# Minibinder variants against N-acetyltransferase YjaB

Target, N-acetyltransferase YjaB from Pectobacterium: MQLLSMNMIESAKPTDFPALAALWESSVRATHTFLGEEDIHFFRPRILNDYLPALNMWVIRANEREIKGFIGLSDDTIEMLFVAPHWSGSGVGSELVTFVLTHFPITKVDVNEQNERARKFYEKMGFIAKQRSEQDSYGKPFPIIHMEQQTFS

Starting binder, 92 residues: MTQRYQTLMFDDGEDFPFASMDLGEYDEDNKLLSKGTEAAVRIRDENGNLKVKKVSYEEAKKIAKEFYEKAKKEGNEEKVRKYEEFFKLLDQ

Here is the predicted structure of the unmutated complex.
């Protein structure tokens, strides 16, 4: 797919968090069909109250009221990357990842093993699978692939 | 305290160098605070793996121009128009 775009990428504000949590939910419902309703209900308050406030958050907006996607960072790791479903395939994810690779010392990302699309996306962005955990950080049976990008010298 | 950056991203869709130009940092009133001097391009290493490499603005422009000229020699009018649009936006 050919892509040419010019976007403003902004640090998120706490007033964005409800919209980001809603974006996370809509993205997960579209891409993670074998997560049950109880899984989504378990994660939603934790996304809103624990993850979003704790991360270094950056957004691409479509306009004043619409967010195309967001990325959340902790130390050297991409912790969250979500694109609104109707913006999927438009290069928003690539732009966010490229932005953080150039502006921050990011070398790592964790991705659900079951999310094959995300694994292939990160491989295209230069990340390589290094390690596997059988459970996520909450002890749920959602295996995690720990990926790392080789830094340039 | 909102940090804002403008980027110009181009990918010709055929597994060629990806260019993401950092155009600069802006304040909340869209006034330029500092001009970007770097870009990110996607390149293959000697093992064929794709990696993102930070390069100078001038190197990124040189790479993009090489592919633009290749598209012209091949007669690929659609791709040529895309490169011309990219350069036009970059020179704003």
């Amino acid at each position: 797919m050919q892509l040419l775009s010019m976007n403003m990428i902004e640090s998120a504000k706490p007033t964005d968090f409800p919209a980001l949590a809603a974006l996370w939910e809509s993205s997960v419902r579209a891409t993670h069909t074998f997560l049950g309703e109880e899984d989504i209900h378990f994660f939603r308050p934790r996304i809103l109250n624990d993850y979003l406030p704790a991360l270094n958050m950056w957004v691409i907006r479509a306009n004043e009221r619409e967010i195309k996607g967001f990325i959340g960072l902790s130390d050297d790791t991409i912790e969250m990357l979500f694109v609104a479903p109707h913006w999927s395939g438009s290069g928003v994810g690539s732009e966010l990842v490229t932005f953080v690779l150039t502006h921050f010392p990011i070398t790592k990302v964790d991705v659900n093993e079951q999310n094959e699309r995300a694994r292939k996306f990160y491989e295209k962005m230069g990340f390589i699978a290094k390690q596997r955990s059988e459970q996520d950080s909450y002890g749920k049976p959602f295996p995690i692939i720990h990926m790392e990008q080789q830094t340039f010298s | 305290m909102t940090q804002r950056y403008q980027t110009l991203m181009f990918d010709d869709g055929e597994d060629f160098p990806f260019a993401s130009m950092d155009l600069g940092e802006y304040d909340e009133d869209n006034k330029l605070l500092s001009k970007g001097t770097e870009a990110a391009v996607r390149i293959r290493d000697e093992n064929g793996n794709l990696k993102v490499k930070k390069v100078s603005y001038e190197e990124a422009k040189k790479i993009a121009k090489e592919f633009y000229e290749k598209a012209k020699k091949e007669g690929n009018e659609e791709k040529v128009r895309k490169y011309e649009e990219f350069f036009k936006l970059l020179d704003q």

The site is an exposed strand near the target's N-terminus, together with the helix from Ser94 to His103. The binder's first strand pairs with it through backbone hydrogen bonds to target Leu3, Ser5, Asn7, Ile9 and Ser11. On one face, binder Tyr5, Thr7, Met9 and Phe18 meet the target helix. On the other, binder side chains cover target Leu4, Met6, Met8 and Glu10. All structures and effects here come from comparing computer predictions, and none is measured.

Variant 1. L50S/K51R/E78R leaves predicted binding essentially unchanged. In the binder's fifth strand, Ser50 only grazes target Glu123, Lys124 and Gly126, as leucine does, while Arg51 trades lysine's contact with target Gln150 for one with Phe152. Arg78, in the second helix, loses a marginal touch on target Gln2. These peripheral contacts appear to matter little, and the starting design remains the current lead.

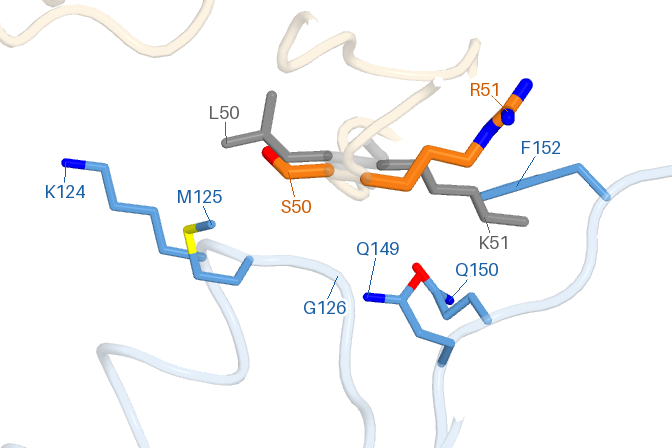
K51R and L50S near target Lys124, Gln150 and Phe152, with old side chains in gray, new ones in orange and target residues in blue. In every panel, a dashed line is a polar contact in that particular model; only those that persist from model to model count as bonds in the text.

Variant 2. T2M/L23Y/F86V is predicted to bind much more weakly. In the current lead, binder Thr2 rests against target Lys13, Leu23 in the second strand against target Met6, and Phe86 in the second helix against target Leu4. The variant cannot be placed reliably on the target, so its contacts offer no explanation.

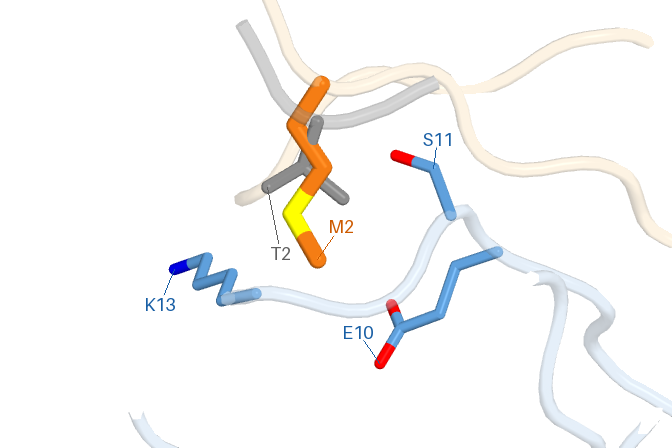
T2M beside target Glu10, Ser11 and Lys13.

Variant 3. With T7S/M9L, predicted affinity decreases. Binder Thr7 pairs with the backbone of target Asn7 and hydrogen bonds to Glu95, whereas serine only brushes them. Binder Leu9 keeps the backbone bond to target Ser5 and touches Glu95, but lacks methionine's contacts with Leu3 and Ser94. Both replacements loosen the middle of the paired strand, which probably outweighs a new contact between binder Ile43 and target Phe152.

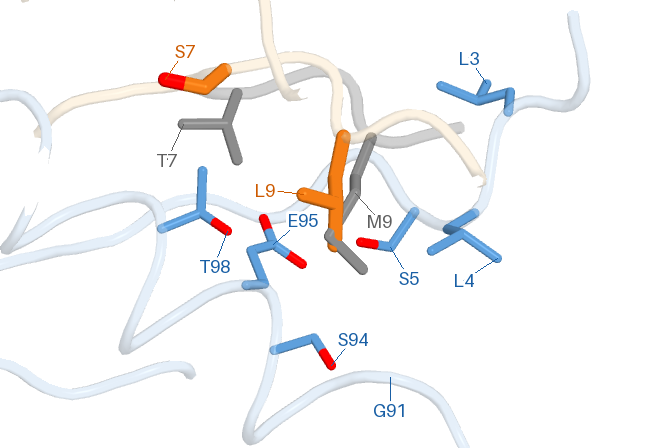
M9L and T7S among target Leu3, Ser5, Ser94 and Glu95.

Variant 4. Y5F/Q6L improves predicted binding. Binder Phe5 keeps tyrosine's backbone bond to target Ile9 and its packing against Trp58, Phe99 and His103, so the hydroxyl seems dispensable. Binder Leu6 touches target Met6, where glutamine touches both Met6 and Met8. The pose shifts: binder Thr7 gains contact with target Ile9 and another hydrogen bond to Asn7, while binder Ser20, Leu23 and Tyr26 give up earlier contacts. Less polar side chains may suit these hydrophobic surroundings, though neither replacement is tested alone. This variant becomes the current lead.

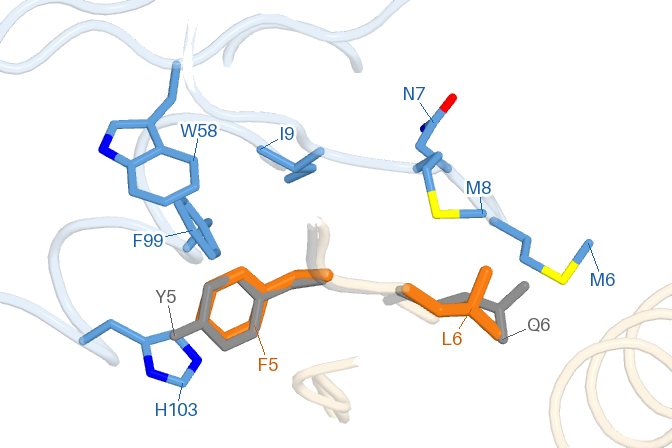
Y5F and Q6L with target Met6, Met8, Ile9, Trp58, Phe99 and His103.

Variant 5. L8Y/L23V/E85D is expected to be a far weaker binder. Binder Leu8 lies against target Leu4 and Met6, whereas the bulkier tyrosine meets Leu3 and Met6 in a shifted pose. The shorter Val23 and Asp85 lose their predecessors' contacts with target Met8 and Met6, respectively, and binder Thr7 loses its recent gains. Poorer coverage of the two methionines may contribute.

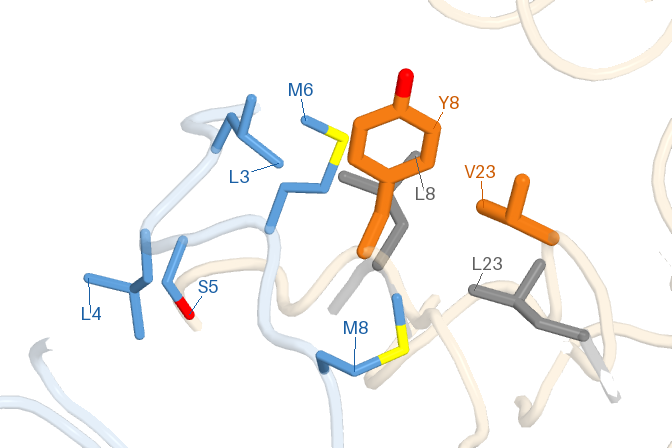
L8Y and L23V near target Leu3, Leu4, Met6 and Met8.

Variant 6. Predicted binding is sharply reduced by L8I/F10L/F18P. Binder Ile8 lacks leucine's packing on target Leu4 and Met6, while Leu10, in the following loop, still touches target Leu4. In the binder's second strand, Phe18 spans target Thr98, Phe99 and Thr102, and proline holds none of them. Proline also removes a backbone hydrogen-bond donor, so it may disturb the binder's own sheet.

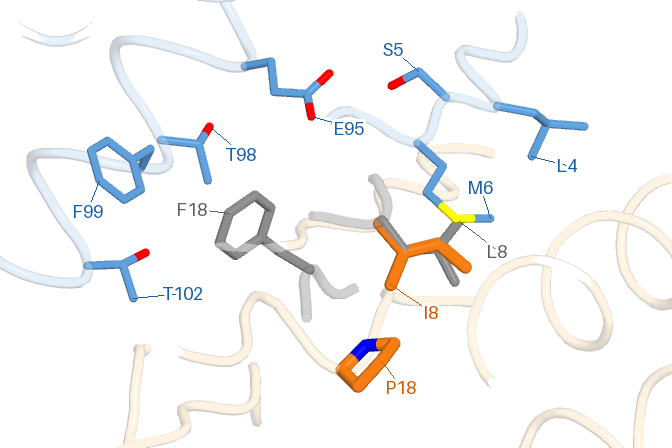
L8I and F18P with target Leu4, Met6, Thr98, Phe99 and Thr102.

Variant 7. For F5M/E85D, predicted affinity decreases steeply. Binder Met5 retains the backbone bond to target Ile9 and contacts with Phe99 and His103, but loses Trp58. A flexible chain plausibly fills this aromatic pocket less well than a flat ring. Binder Asp85 again falls short of target Met6, which glutamate reaches, so either replacement could be responsible.

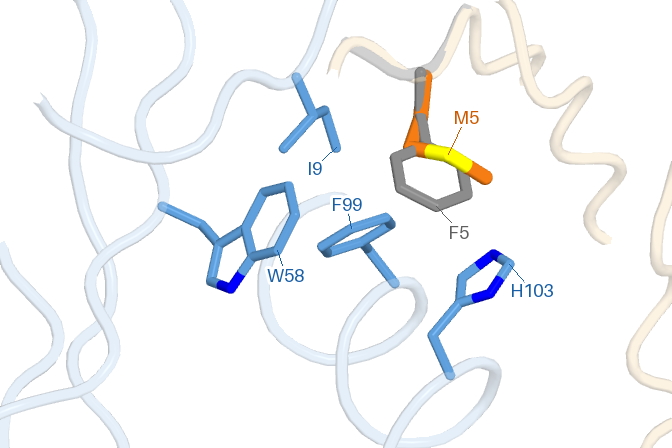
F5M among target Ile9, Trp58, Phe99 and His103.

Variant 8. F18H/R42W is predicted to bind more weakly. The smaller, more polar His18 keeps only target Thr98 of phenylalanine's three partners. In the binder's fourth strand, Arg42 just skims the target helix, whereas tryptophan packs against target Thr98 and Phe152 and hydrogen bonds to Thr102. These extra contacts do not yield a better design, perhaps because of the loss at position 18.

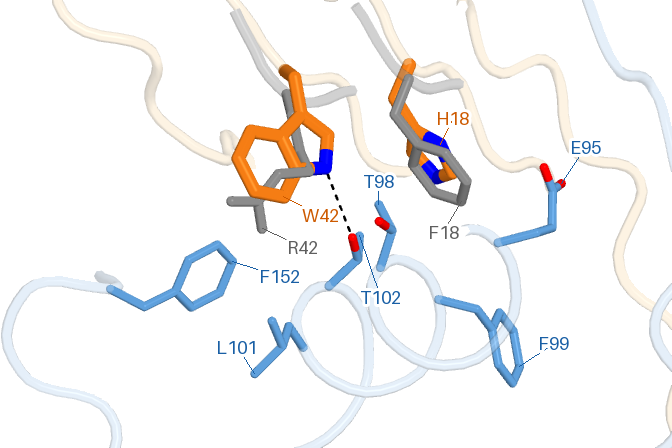
F18H and R42W near target Thr98, Phe99, Thr102 and Phe152.

Variant 9. L23A/F86Y/L89M reduces predicted binding. Alanine at binder position 23 is too short to keep leucine's contact with target Met8. Tyr86 and Met89, in the second helix, both stay against target Met6, while binder Leu6 switches from target Met6 to Met8. The nonpolar cover over this pair is rearranged and probably thinner.

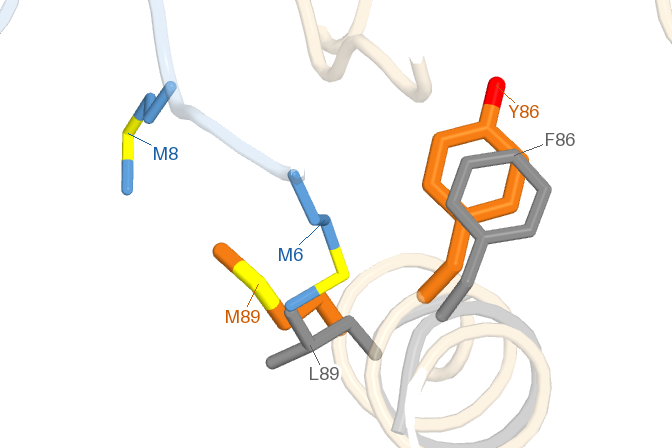
L89M and F86Y beside target Met6 and Met8.

Variant 10. E85Q/F86I is expected to be a weaker binder. Binder Glu85 and Phe86 both rest on target Met6, but glutamine only grazes it and isoleucine has no stable target contact. On the opposite face, binder Phe18 also loses target Thr98, Phe99 and Thr102. The cost may therefore extend beyond the replaced residues.

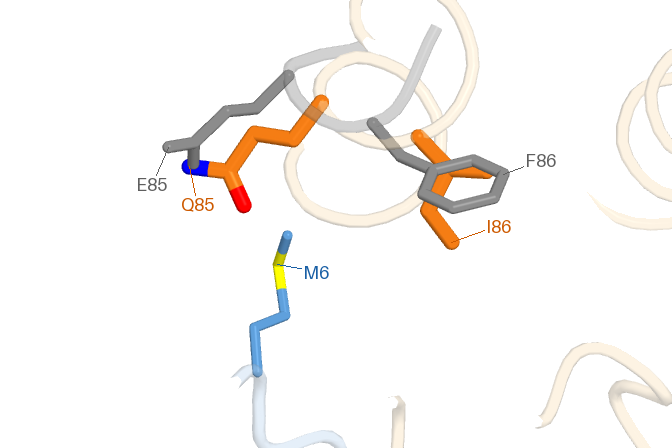
E85Q and F86I near target Met6, with the old binder laid onto the new pose.

Variant 11. Predicted affinity decreases markedly with L8F/F18H/E85L. Binder Phe8 keeps target Met6 but loses Leu4, His18 leaves the target helix, and Leu85 preserves glutamate's contact with target Met6. The pose shifts, and binder Thr7 loses its backbone pairing with target Asn7. New contacts, including a hydrogen bond from binder Asp22 to target His103, apparently cannot make up for the disturbed central pairing.

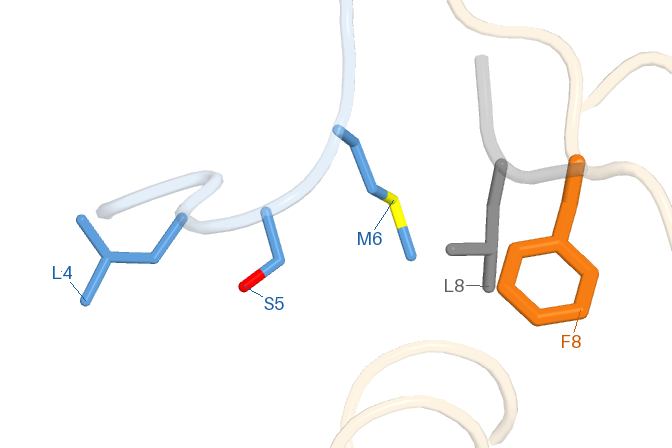
L8F next to target Leu4, Ser5 and Met6.

Variant 12. R4E/L89S is predicted to bind far more weakly. Binder Arg4 lies against target Met8 and forms a salt bridge with Glu10. Glutamate loses the Met8 contact and puts two negative charges side by side, a likely penalty. Binder Ser89 still touches target Met6, though with less nonpolar surface than leucine, and binder Asp11 loses its backbone bond to target Leu3.

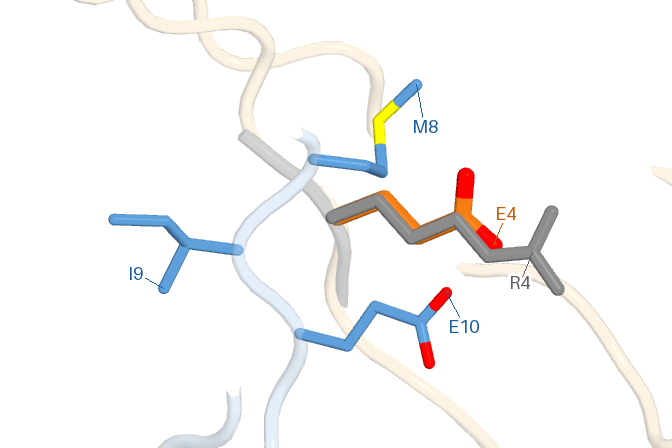
R4E with target Met8, Ile9 and Glu10.

Variant 13. With F5L/F18M, predicted binding is greatly reduced. Binder Leu5 keeps all of phenylalanine's partners, and Met18 retains target Thr98 and Phe99, losing only Thr102. Binder Phe16 even gains contacts with target Thr98 and Met125. The contacts alone do not explain so large a drop, but two aliphatic chains may fit these surfaces less closely than two rings.

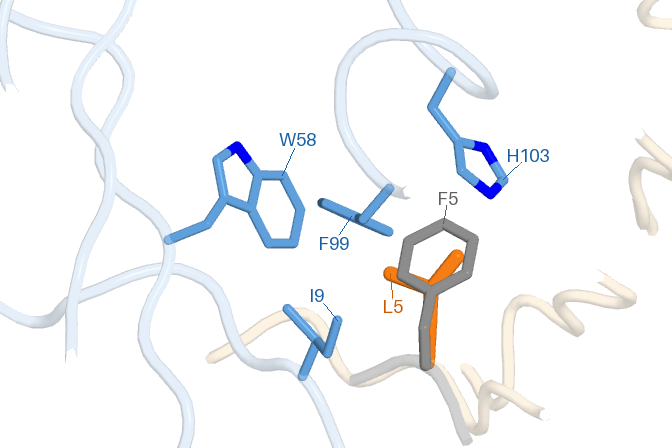
F5L among target Ile9, Trp58, Phe99 and His103.

Variant 14. Predicted affinity increases with Q3E/E14D/N30D. Binder Glu3 makes the same backbone bonds to target Ser11 and the same contact with Trp58 as glutamine. In the binder's loops, Asp14 comes into slight contact with target Gln2, and position 30 stays clear of the target. Binder Leu6 adds target Met8, Thr2 moves from target Glu10 to Lys13, and Leu8 loses its packing on target Met6. These small changes do not clearly account for the gain. All three replacements are carried forward in the current lead.

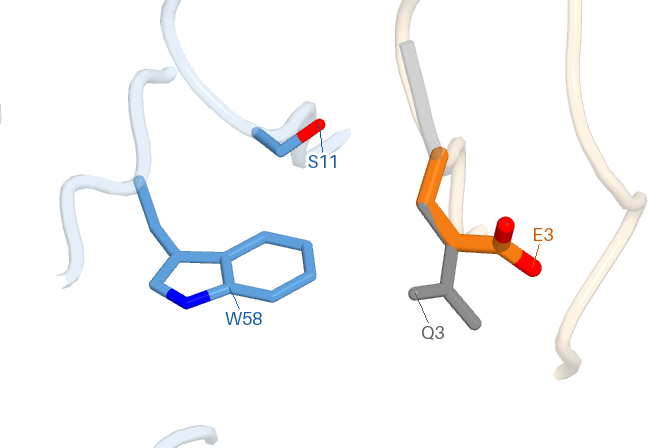
Q3E beside target Ser11 and Trp58.

Variant 15. L8N/F18W/A40L is expected to be a much weaker binder. In the current lead, binder Leu8 lightly touches target Ser5 and Met6, Phe18 covers the target helix, and Ala40 in the fourth strand sits near target Thr102 and His103. No trustworthy complex emerges for the variant. Two larger side chains might crowd the helix, but there are no contacts to confirm this.

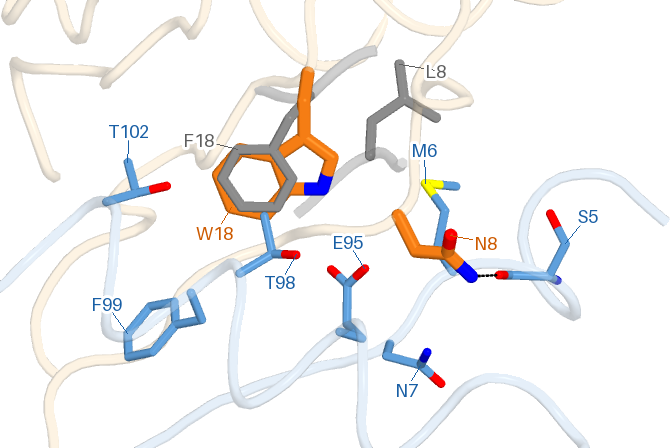
F18W and L8N near target Ser5, Met6, Thr98, Phe99 and Thr102.

Variant 16. M9I/A40S/K82L strongly reduces predicted binding. Binder Ile9 keeps the backbone bond to target Ser5 and touches Leu3 and Glu95, but loses Ser94, as leucine does in variant 3. Methionine's longer, unbranched chain may fit here better. Ser40 remains marginal, and Leu82 in the second helix keeps target Leu4 but lacks lysine's reach to Met6. A few contacts are gained nearby, without a net benefit.

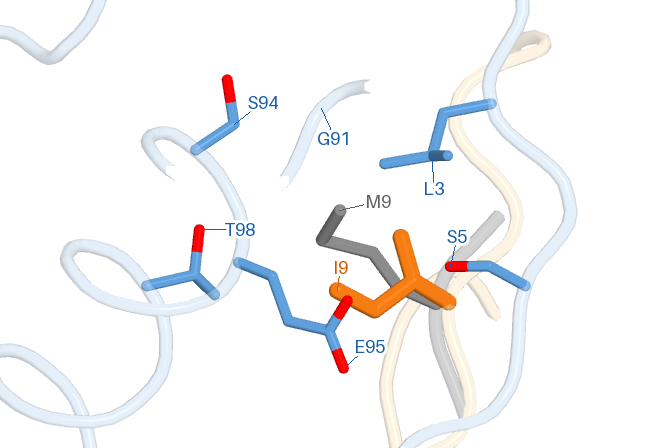
M9I among target Leu3, Ser5, Ser94 and Glu95.

Variant 17. For R4E/F10Y/L23P, predicted affinity decreases substantially. The replacements remove binder Arg4, which bridges to target Glu10, along with Phe10 and Leu23, which rest on target Leu4 and Met8. The variant's placement is too uncertain to read contacts from. Charge repulsion and a proline within the second strand are both plausible causes.

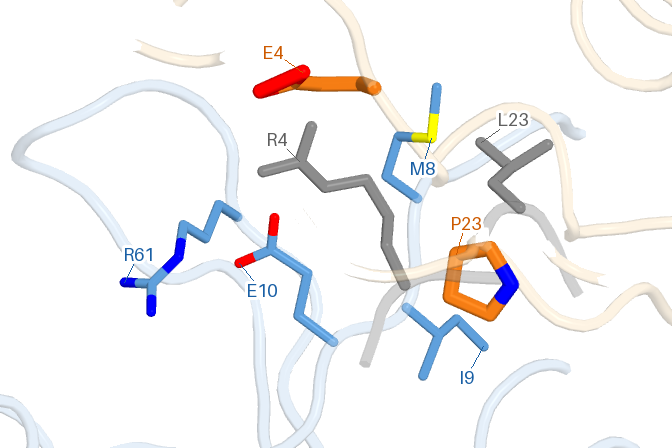
R4E and L23P near target Met8, Glu10 and Arg61, with the variant laid onto the earlier design's pose.

The best design overall is variant 14, which carries Q3E/Y5F/Q6L/E14D/N30D. It has a confidently modelled interface and is predicted to bind far more tightly than the starting design.

Final binder: MTERFLTLMFDDGDDFPFASMDLGEYDEDDKLLSKGTEAAVRIRDENGNLKVKKVSYEEAKKIAKEFYEKAKKEGNEEKVRKYEEFFKLLDQ

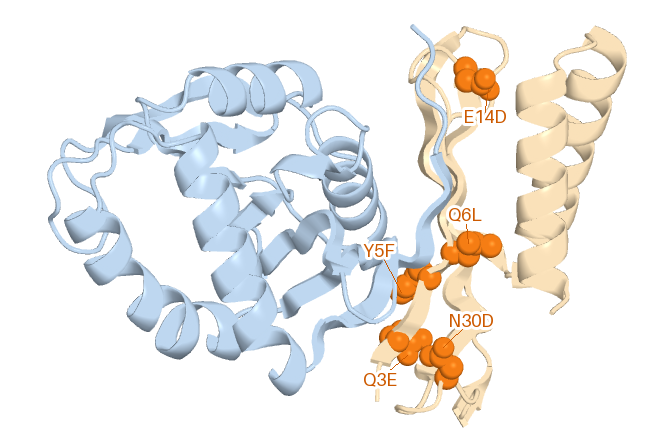
The whole final complex, with the target in pale blue, the binder in pale orange and side chains that differ from the start as orange spheres.

Against this target, the predictions favor a binder strand that pairs continuously from target Leu3 to Ser11. Because replacements are always tested in groups, the preferences at single positions are inferences. On the face toward the target helix, they are phenylalanine at binder position 5 for the Trp58, Phe99 and His103 pocket, threonine at 7 for Asn7 and Glu95, and methionine at 9 for Leu3, Ser94 and Glu95. Phenylalanine at 18 covers target Thr98, Phe99 and Thr102, and every variant that replaces it is predicted to bind more weakly.

On the other face, the predictions favor arginine at binder position 4 opposite target Glu10, and nonpolar cover for target Leu4, Met6 and Met8. That cover comes from binder Leu6, Phe10, Leu23 and Phe86, helped by the long side chains of Lys82 and Glu85. Leucine at 8 is also worth keeping despite its light final contacts, since all its substitutes occur in variants with much weaker predicted binding.

The changes to avoid, by these predictions, are a negative charge at binder position 4, nonaromatic residues at 5, branched ones at 9, proline in the second strand, and shorter side chains over the two target methionines. Binder positions 50, 51 and 78 appear more tolerant.